# A nanobody against a DUF4177 domain-containing protein

The site on this Couchioplanes caeruleus protein posed a mixed chemical problem. Its helices set nonpolar side chains beside acidic ones, and its loops exposed backbone groups, so a binder had to cover greasy surface without stranding polar atoms. All structures and binding outcomes here were predicted by a model, and none was measured.

Target sequence: MTAPRPPRWFSAEDIVHGRVSLAGYPFRYIWINATPSSGFRVTVASGSTVAAMVDMVFTAAEMLEAEGWQVVNFEQDGKVAYLRRPA

Starting nanobody: EVQLVESGGGLVQAGGSLRLSCAASGSISSKNVMGWYRQAPGKQRVVVASILRYDLIVYSNSVKGRFTISRDNAKNTVYLQMNSLKPEDTAVYYCWLPRSISEQYWGQGTQVTVSS

Backbone model:
């Protein structure tokens, strides 16, 4: 059995909660989105689920930027981010 | 470097309440993600609640409606108010602060024991 290719996609929630490691990751481009993957429920103190999804994506992106990744583009009004790291 | 110090754990009867505190110090900003994990005996450490950089709050389904996370940005302190405690809430509770995907800080843990 051969190991599958690593994914290009990651859940912003998984990144924020420490479930994603990019150690040894072979690619220079990834994308992230607001899809929940763990059974968490976002509690909207300010009243908007869309704002909560965007905040999750922005938070994950900032955590990736601390590791040298850079946001290349956002799509879907901030619910999807595409990131690149230098060669 | 970041140091996290938890307090407020203890023994409580089912239906009771406890308030956990975690003070963060060192190289931190008021906009760090902070949160609480717990680890029951023989189980994996799982997230309970987190407060994101823009004060978005996330709860696990098992504690929603009973637990409330809050933060005092002036003191760099995060709190977990735990109400209507159940025996299944018995665990070591850890404060957690992720600076990045690879730089994560943990407190020493505080024991919460809920007796029936």
């Amino acid at each position: 059995m051969t190991a599958p290719r690593p994914p290009r996609w990651f859940s912003a929630e998984d990144i924020v909660h420490g479930r994603v490691s990019l150690a040894g990751y072979p690619f220079r481009y990834i994308w992230i989105n607001a899809t929940p993957s763990s059974g968490f429920r976002v509690t909207v103190a300010s009243g908007s689920t869309v704002a909560a999804m965007v905040d999750m994506v922005f938070t994950a992106a900032e955590m990736l930027e601390a590791e040298g990744w850079q946001v290349v583009n956002f799509e879907q009004d901030g619910k999807v981010a595409y990131l690149r790291r230098p060669a | 470097e970041v140091q996290l110090v938890e307090s407020g754990g203890g023994l409580v009867q089912a239906g009771g309440s406890l308030r956990l505190s975690c003070a963060a110090s060192g190289s931190i900003s008021s906009k760090n993600v902070m949160g609480w994990y717990r680890q029951a005996p023989g189980k994996q450490r799982v997230v309970v609640a987190s407060i994101l950089r823009y004060d978005l709050i996330v709860y696990s389904n098992s504690v929603k409606g009973r637990f409330t996370i809050s933060r005092d940005n002036a003191k760099n302190t995060v709190y977990l108010q735990m109400n209507s405690l159940k025996p299944e809430d018995t665990a070591v509770y850890y404060c957690w602060l992720p600076r990045s995907i690879s730089e994560q800080y943990w407190g020493q843990g505080t024991q919460v024991t809920v007796s029936s």

Numbering runs sequentially along each chain, without an antibody scheme. Residues belong to the binder unless marked as the target's. Each mutant was built from, and compared with, the working design, meaning the best one so far.

Mutant 1 combined I101N and Q104I in CDR3. I101 had rested against target L22, M63, L64 and E67, while Q104 had grazed target G18. Taken together, the mutations appeared to disfavor predicted binding strongly. No reliable pose emerged, possibly because a polar amide suited that largely nonpolar patch poorly.

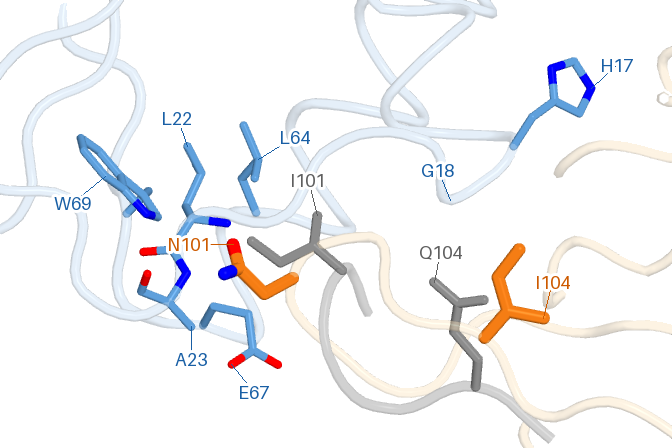
I101N and Q104I near target G18, L22, L64 and E67, with old side chains gray, new ones orange and target residues blue. Throughout, dashed lines are the polar contacts of just the one model drawn; the text follows the consensus of the predictions, so the two can differ.

Mutant 2 paired V33I in CDR1 with S102E. V33 had brushed target V16 and T59, and S102 had hydrogen-bonded to target E67. Predicted binding surpassed that of the starting nanobody, making this the working design. I33 reached target T59 and M63, while E102 hydrogen-bonded to target S21 and the backbone of target L22 and A23. Backbone NH groups suit a carboxylate, which may explain why one was tolerated near the target's acidic E67.

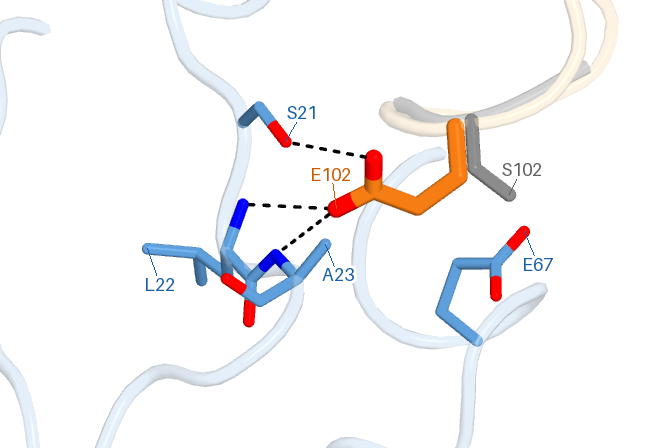
S102E with target S21, L22, A23 and E67.

Mutant 3 carried L56K, S100Y and E103S. L56, in CDR2, had touched target V44, A52 and D55; S100 had hydrogen-bonded to target E67, which E103 only skimmed. In this model, the mutations left the binder far worse at binding. Its placement was uncertain, but partly burying a lysine may have cost more than the nearby aspartate could repay.

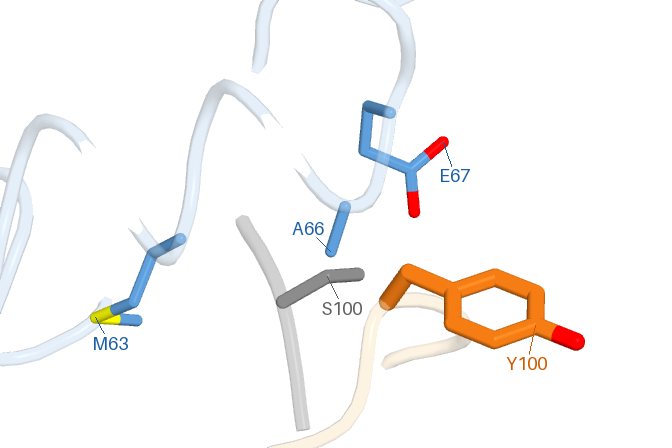
S100Y laid onto the earlier pose, beside target M63, A66 and E67.

Mutant 4 introduced I57L, P98L and I101L. I57 had paired backbones with target A45, P98 had touched target M63, and I101 had met target L22, M63, L64 and E67. Carrying these mutations, the binder was greatly improved in predicted binding and became the working design. L98 spanned target V16, G18 and M63, whereas L57 made only slight contact and L101 kept just target L22 and E67. Elsewhere, I33 traded target M63 for V16, and V58 gained target M56. Fuller nonpolar coverage by L98 was a plausible cause, though it was not isolated.

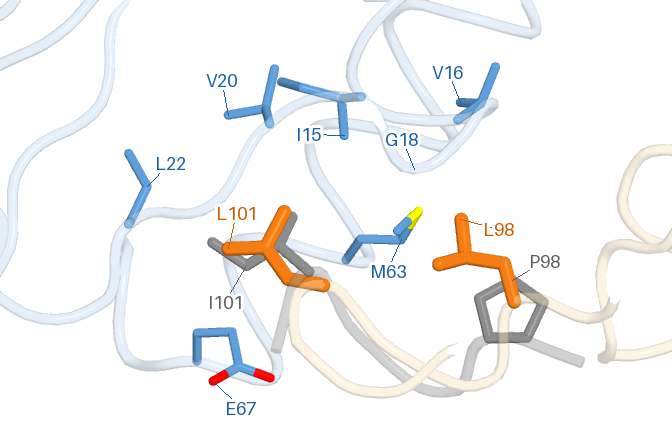
P98L and I101L among target V16, G18, L22, M63 and E67.

Mutant 5 joined L56K with L57F. L56 had leaned on target A52 and D55, and L57 had lightly touched target T43, V44 and A45. The prediction was simple: it bound much worse. No dependable complex was found. Lysine at 56 had now featured in both this loss and that of mutant 3, casting suspicion on its charge.

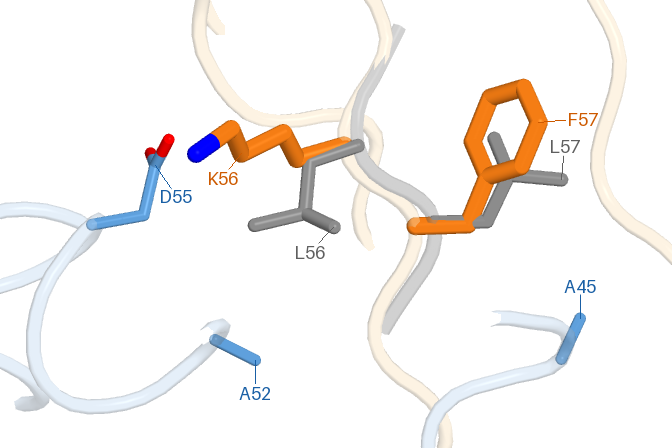
L56K and L57F laid onto the earlier pose, near target A45, A52 and D55.

Mutant 6 comprised I33E, S100D and L101F. I33 had contacted target V16, S100 had grazed target M63 and E67, and L101 had met target L22 and E67. As a set, these appeared highly unfavorable to predicted binding. The pose was unresolved; acid beside the target's valine or glutamate, or crowding by the ring, could each have contributed.

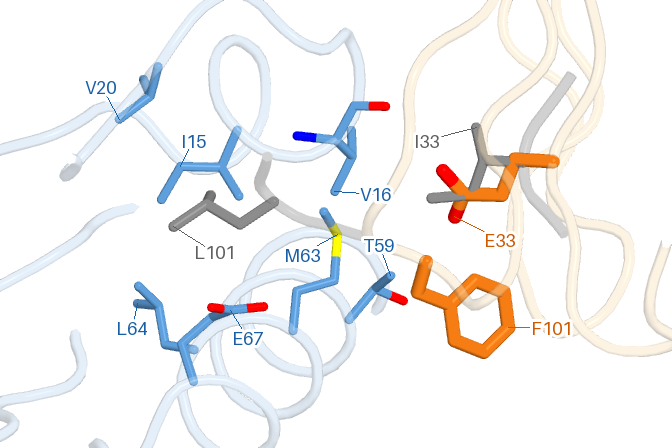
I33E and L101F laid onto the earlier pose, near target V16, M63 and E67.

Mutant 7 combined K31R with the reversions L98P and E102S. K31 had lacked a steady partner, L98 had covered target V16, G18 and M63, and E102 had held the target's S21–A23 loop. Computed binding trailed the working design's by a wide margin. The pose shifted: R31 formed a salt bridge to target E62, and R53 switched to target D55. P98 made only faint contact and S102 returned to target E67, so the new bridges apparently could not offset the weakened CDR3 grip.

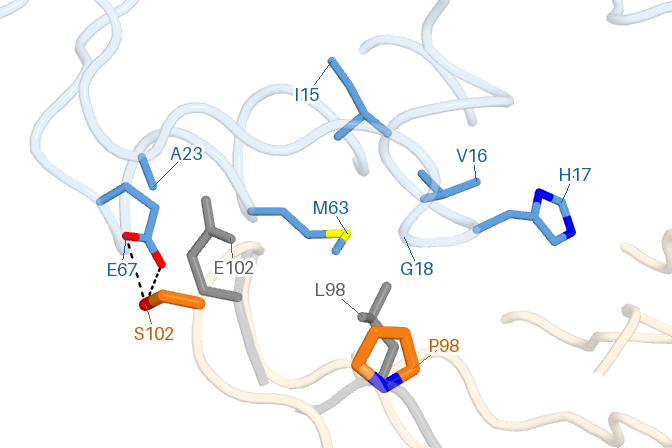
L98P and E102S near target V16, G18, A23, M63 and E67.

Mutant 8 carried I33L, L52Q and L56I. I33 had touched target V16, L52 target V16 and M56, and L56 target A52 and D55. In the model, this left the binder much poorer at binding. With no trustworthy pose, the cause stayed unclear. Glutamine brought polarity to a nonpolar contact, although the altered branching at 33 and 56 may also have mattered.

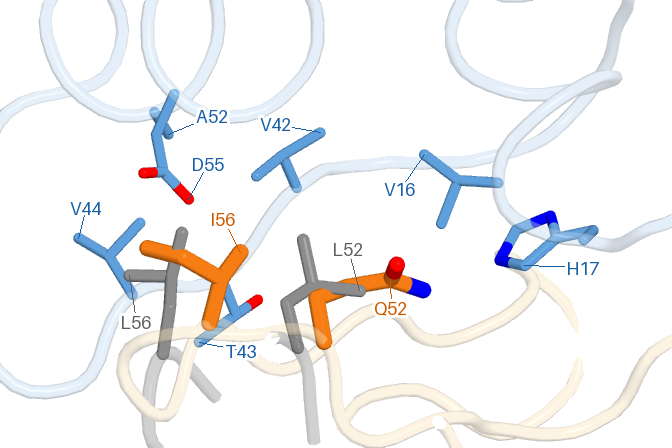
L52Q and L56I near target V16, H17, A52 and D55.

Mutant 9 paired L52P with Y59R. L52 had lain against target V16 and M56, while Y59 had paired backbones with target T43 and touched target A45. With these mutations, predicted binding was severely impaired. The model could not place the binder reliably. Proline would have shortened the nonpolar reach and may have distorted CDR2.

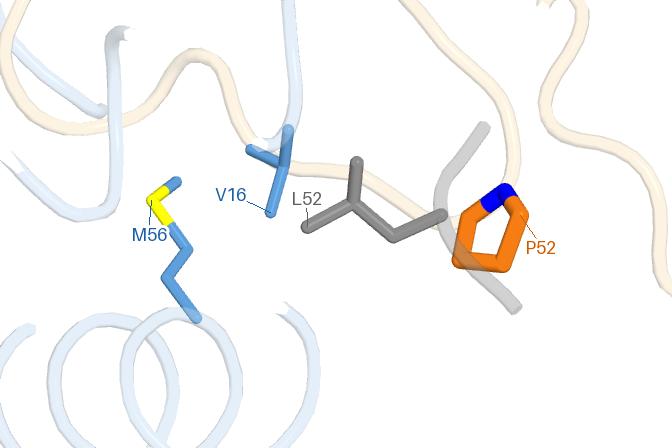
L52P laid onto the earlier pose, beside target V16 and M56.

Mutant 10 combined L98R with L101I. L98 had covered target V16, G18 and M63, and L101 target L22 and E67. The forecast was that it bound far worse. R98 hydrogen-bonded to the backbone of target I15 and kept target M63, but lost the other leucine contacts; I101 met target M63, L64 and E67. Q104 also lost its hydrogen bond to the backbone of target G18. Since isoleucine at 101 had served earlier working designs, arginine seemed the likelier liability.

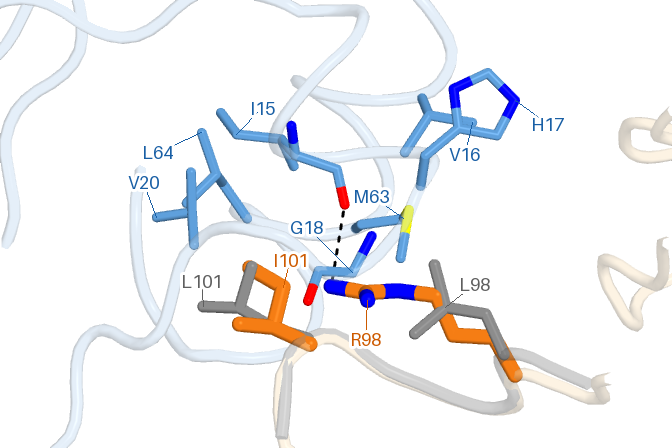
L98R and L101I near target I15, V16, G18, M63 and L64.

Mutant 11 introduced I33R, S50P and R53F. I33 had touched target V16, S50 had hydrogen-bonded to target H17, and R53 had formed a salt bridge with target E62. Jointly, they appeared to weigh heavily against predicted binding. No credible pose resulted, perhaps because both polar links were removed while a charge arrived beside valine.

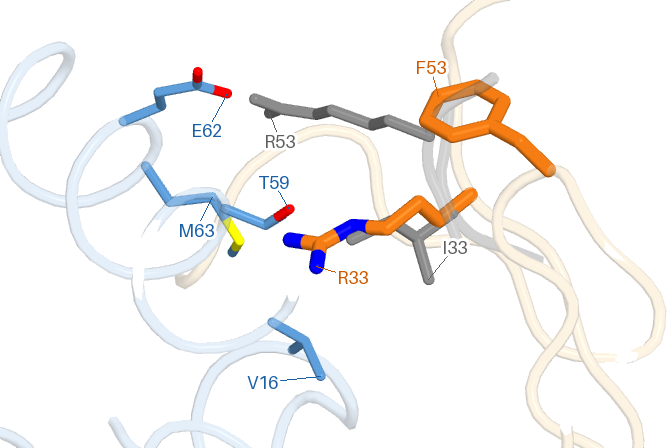
I33R and R53F laid onto the earlier pose, near target V16, T59, E62 and M63.

Mutant 12 joined V58Q with L98S. V58 had rested on target V42 and M56, and L98 on target V16, G18 and M63. Modelled binding fell far short of the working design's. Q58 kept only target V42, S98 scarcely reached target M63, and Q104 again lost its hydrogen bond. Both mutations probably gave up useful nonpolar contact.

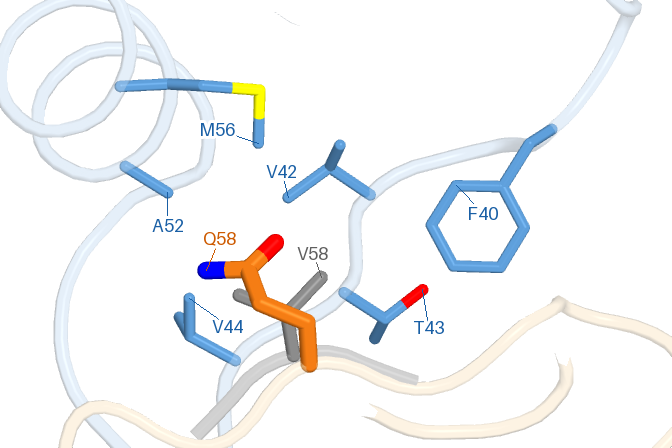
V58Q among target F40, V42 and M56.

Mutant 13 comprised Y59L, L98T and E102F. Y59 had engaged target T43 and A45, L98 target V16, G18 and M63, and E102 the target's S21–A23 loop. In this model, the binder came out far weaker. L59 preserved the tyrosine's contacts, pointing suspicion toward CDR3. There, T98 only brushed target V16, F102 lay against target L22 and E67 without the glutamate's hydrogen bonds, and Q104's bond disappeared.

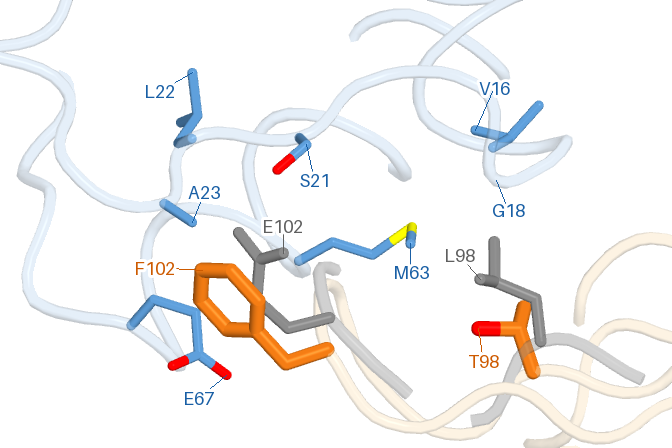
L98T and E102F near target V16, S21, L22, A23 and E67.

Mutant 14 paired S50E with L52M. S50 had hydrogen-bonded to target H17, and L52 had contacted target V16 and M56. Carrying both, the binder was greatly impaired in predicted binding. Its pose was indeterminate. Methionine remained nonpolar, so a larger, charged residue in the serine's place seemed the more probable difficulty.

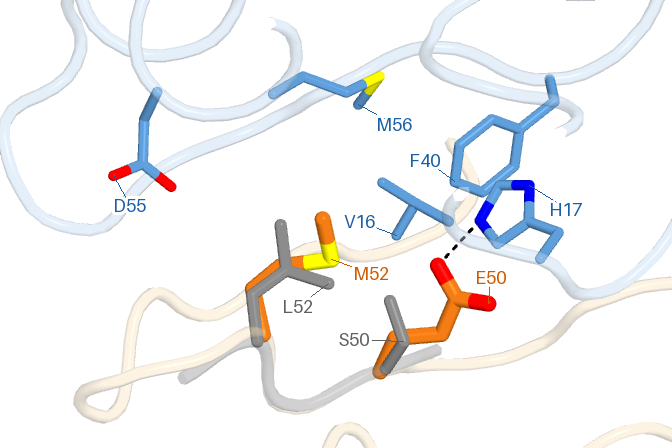
S50E and L52M near target V16, H17, F40 and M56.

Mutant 15 combined R53S and E102S. R53 had bridged to target E62, and E102 had hydrogen-bonded to the target's S21–A23 loop. The predicted result was that it bound worse, though less drastically than the other losing mutants. S53 merely grazed target T59, S102 grazed target E67, and L56 lost target A52. The serines were apparently too short to maintain those polar links.

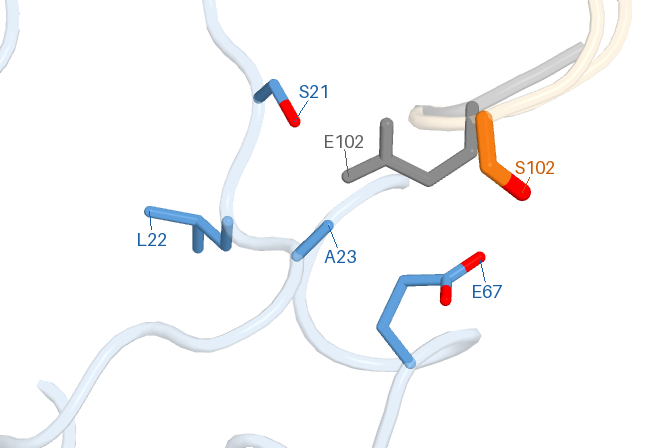
E102S beside target S21, L22, A23 and E67.

Mutant 16 carried I33D, Y59K and L101P. I33 had touched target V16, Y59 target T43 and A45, and L101 target L22 and E67. Together, these appeared to disfavor predicted binding sharply. No settled pose was obtained; charges at nonpolar contacts and a proline constraining CDR3 were all plausible causes.

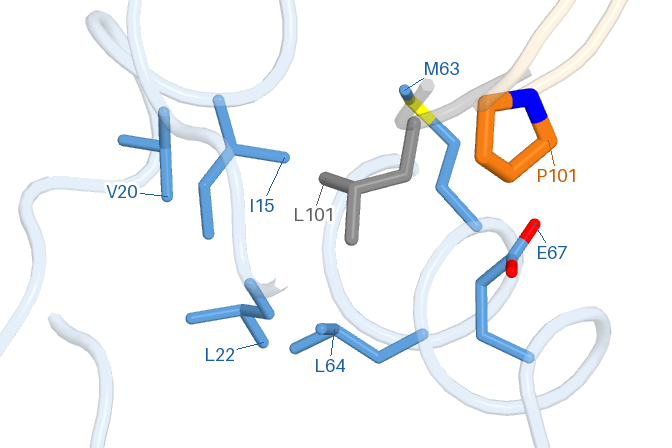
L101P laid onto the earlier pose, near target L22, M63, L64 and E67.

The best design overall was mutant 4, carrying V33I, I57L, P98L, I101L and S102E. It had a confidently modelled interface and was predicted to bind far better than the starting nanobody.

Final sequence: EVQLVESGGGLVQAGGSLRLSCAASGSISSKNIMGWYRQAPGKQRVVVASILRYDLLVYSNSVKGRFTISRDNAKNTVYLQMNSLKPEDTAVYYCWLLRSLEEQYWGQGTQVTVSS

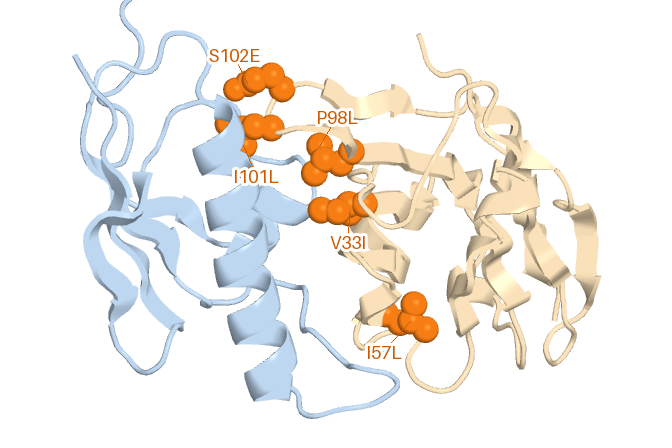
The whole final complex, with the target pale blue, the binder pale orange and side chains differing from the start as orange spheres.

Because mutations always came in groups, individual preferences remained inferences. The predictions favored aliphatic side chains over the target's nonpolar surface: I33, L52 and L98 around target V16, V58 against target V42 and M56, L56 at target A52, and L101 at target L22. Leucine at 98 had the most support, since every replacement lost contact and accompanied a large decline.

Around that core, the predictions favored a small hydrogen-bonding S50 at target H17, a positive R53 at target E62, and a carboxylate at 102 reaching the target's S21–A23 loop. Backbone pairing between Y59 and target T43, and hydrogen bonds from Y37 and Q104 to the backbone of target H17 and G18, completed the favored arrangement. The changes to avoid, on these predictions, were charged or polar side chains at the aliphatic positions, prolines at contact positions in CDR2 and CDR3, and residues too short to reach the polar partners.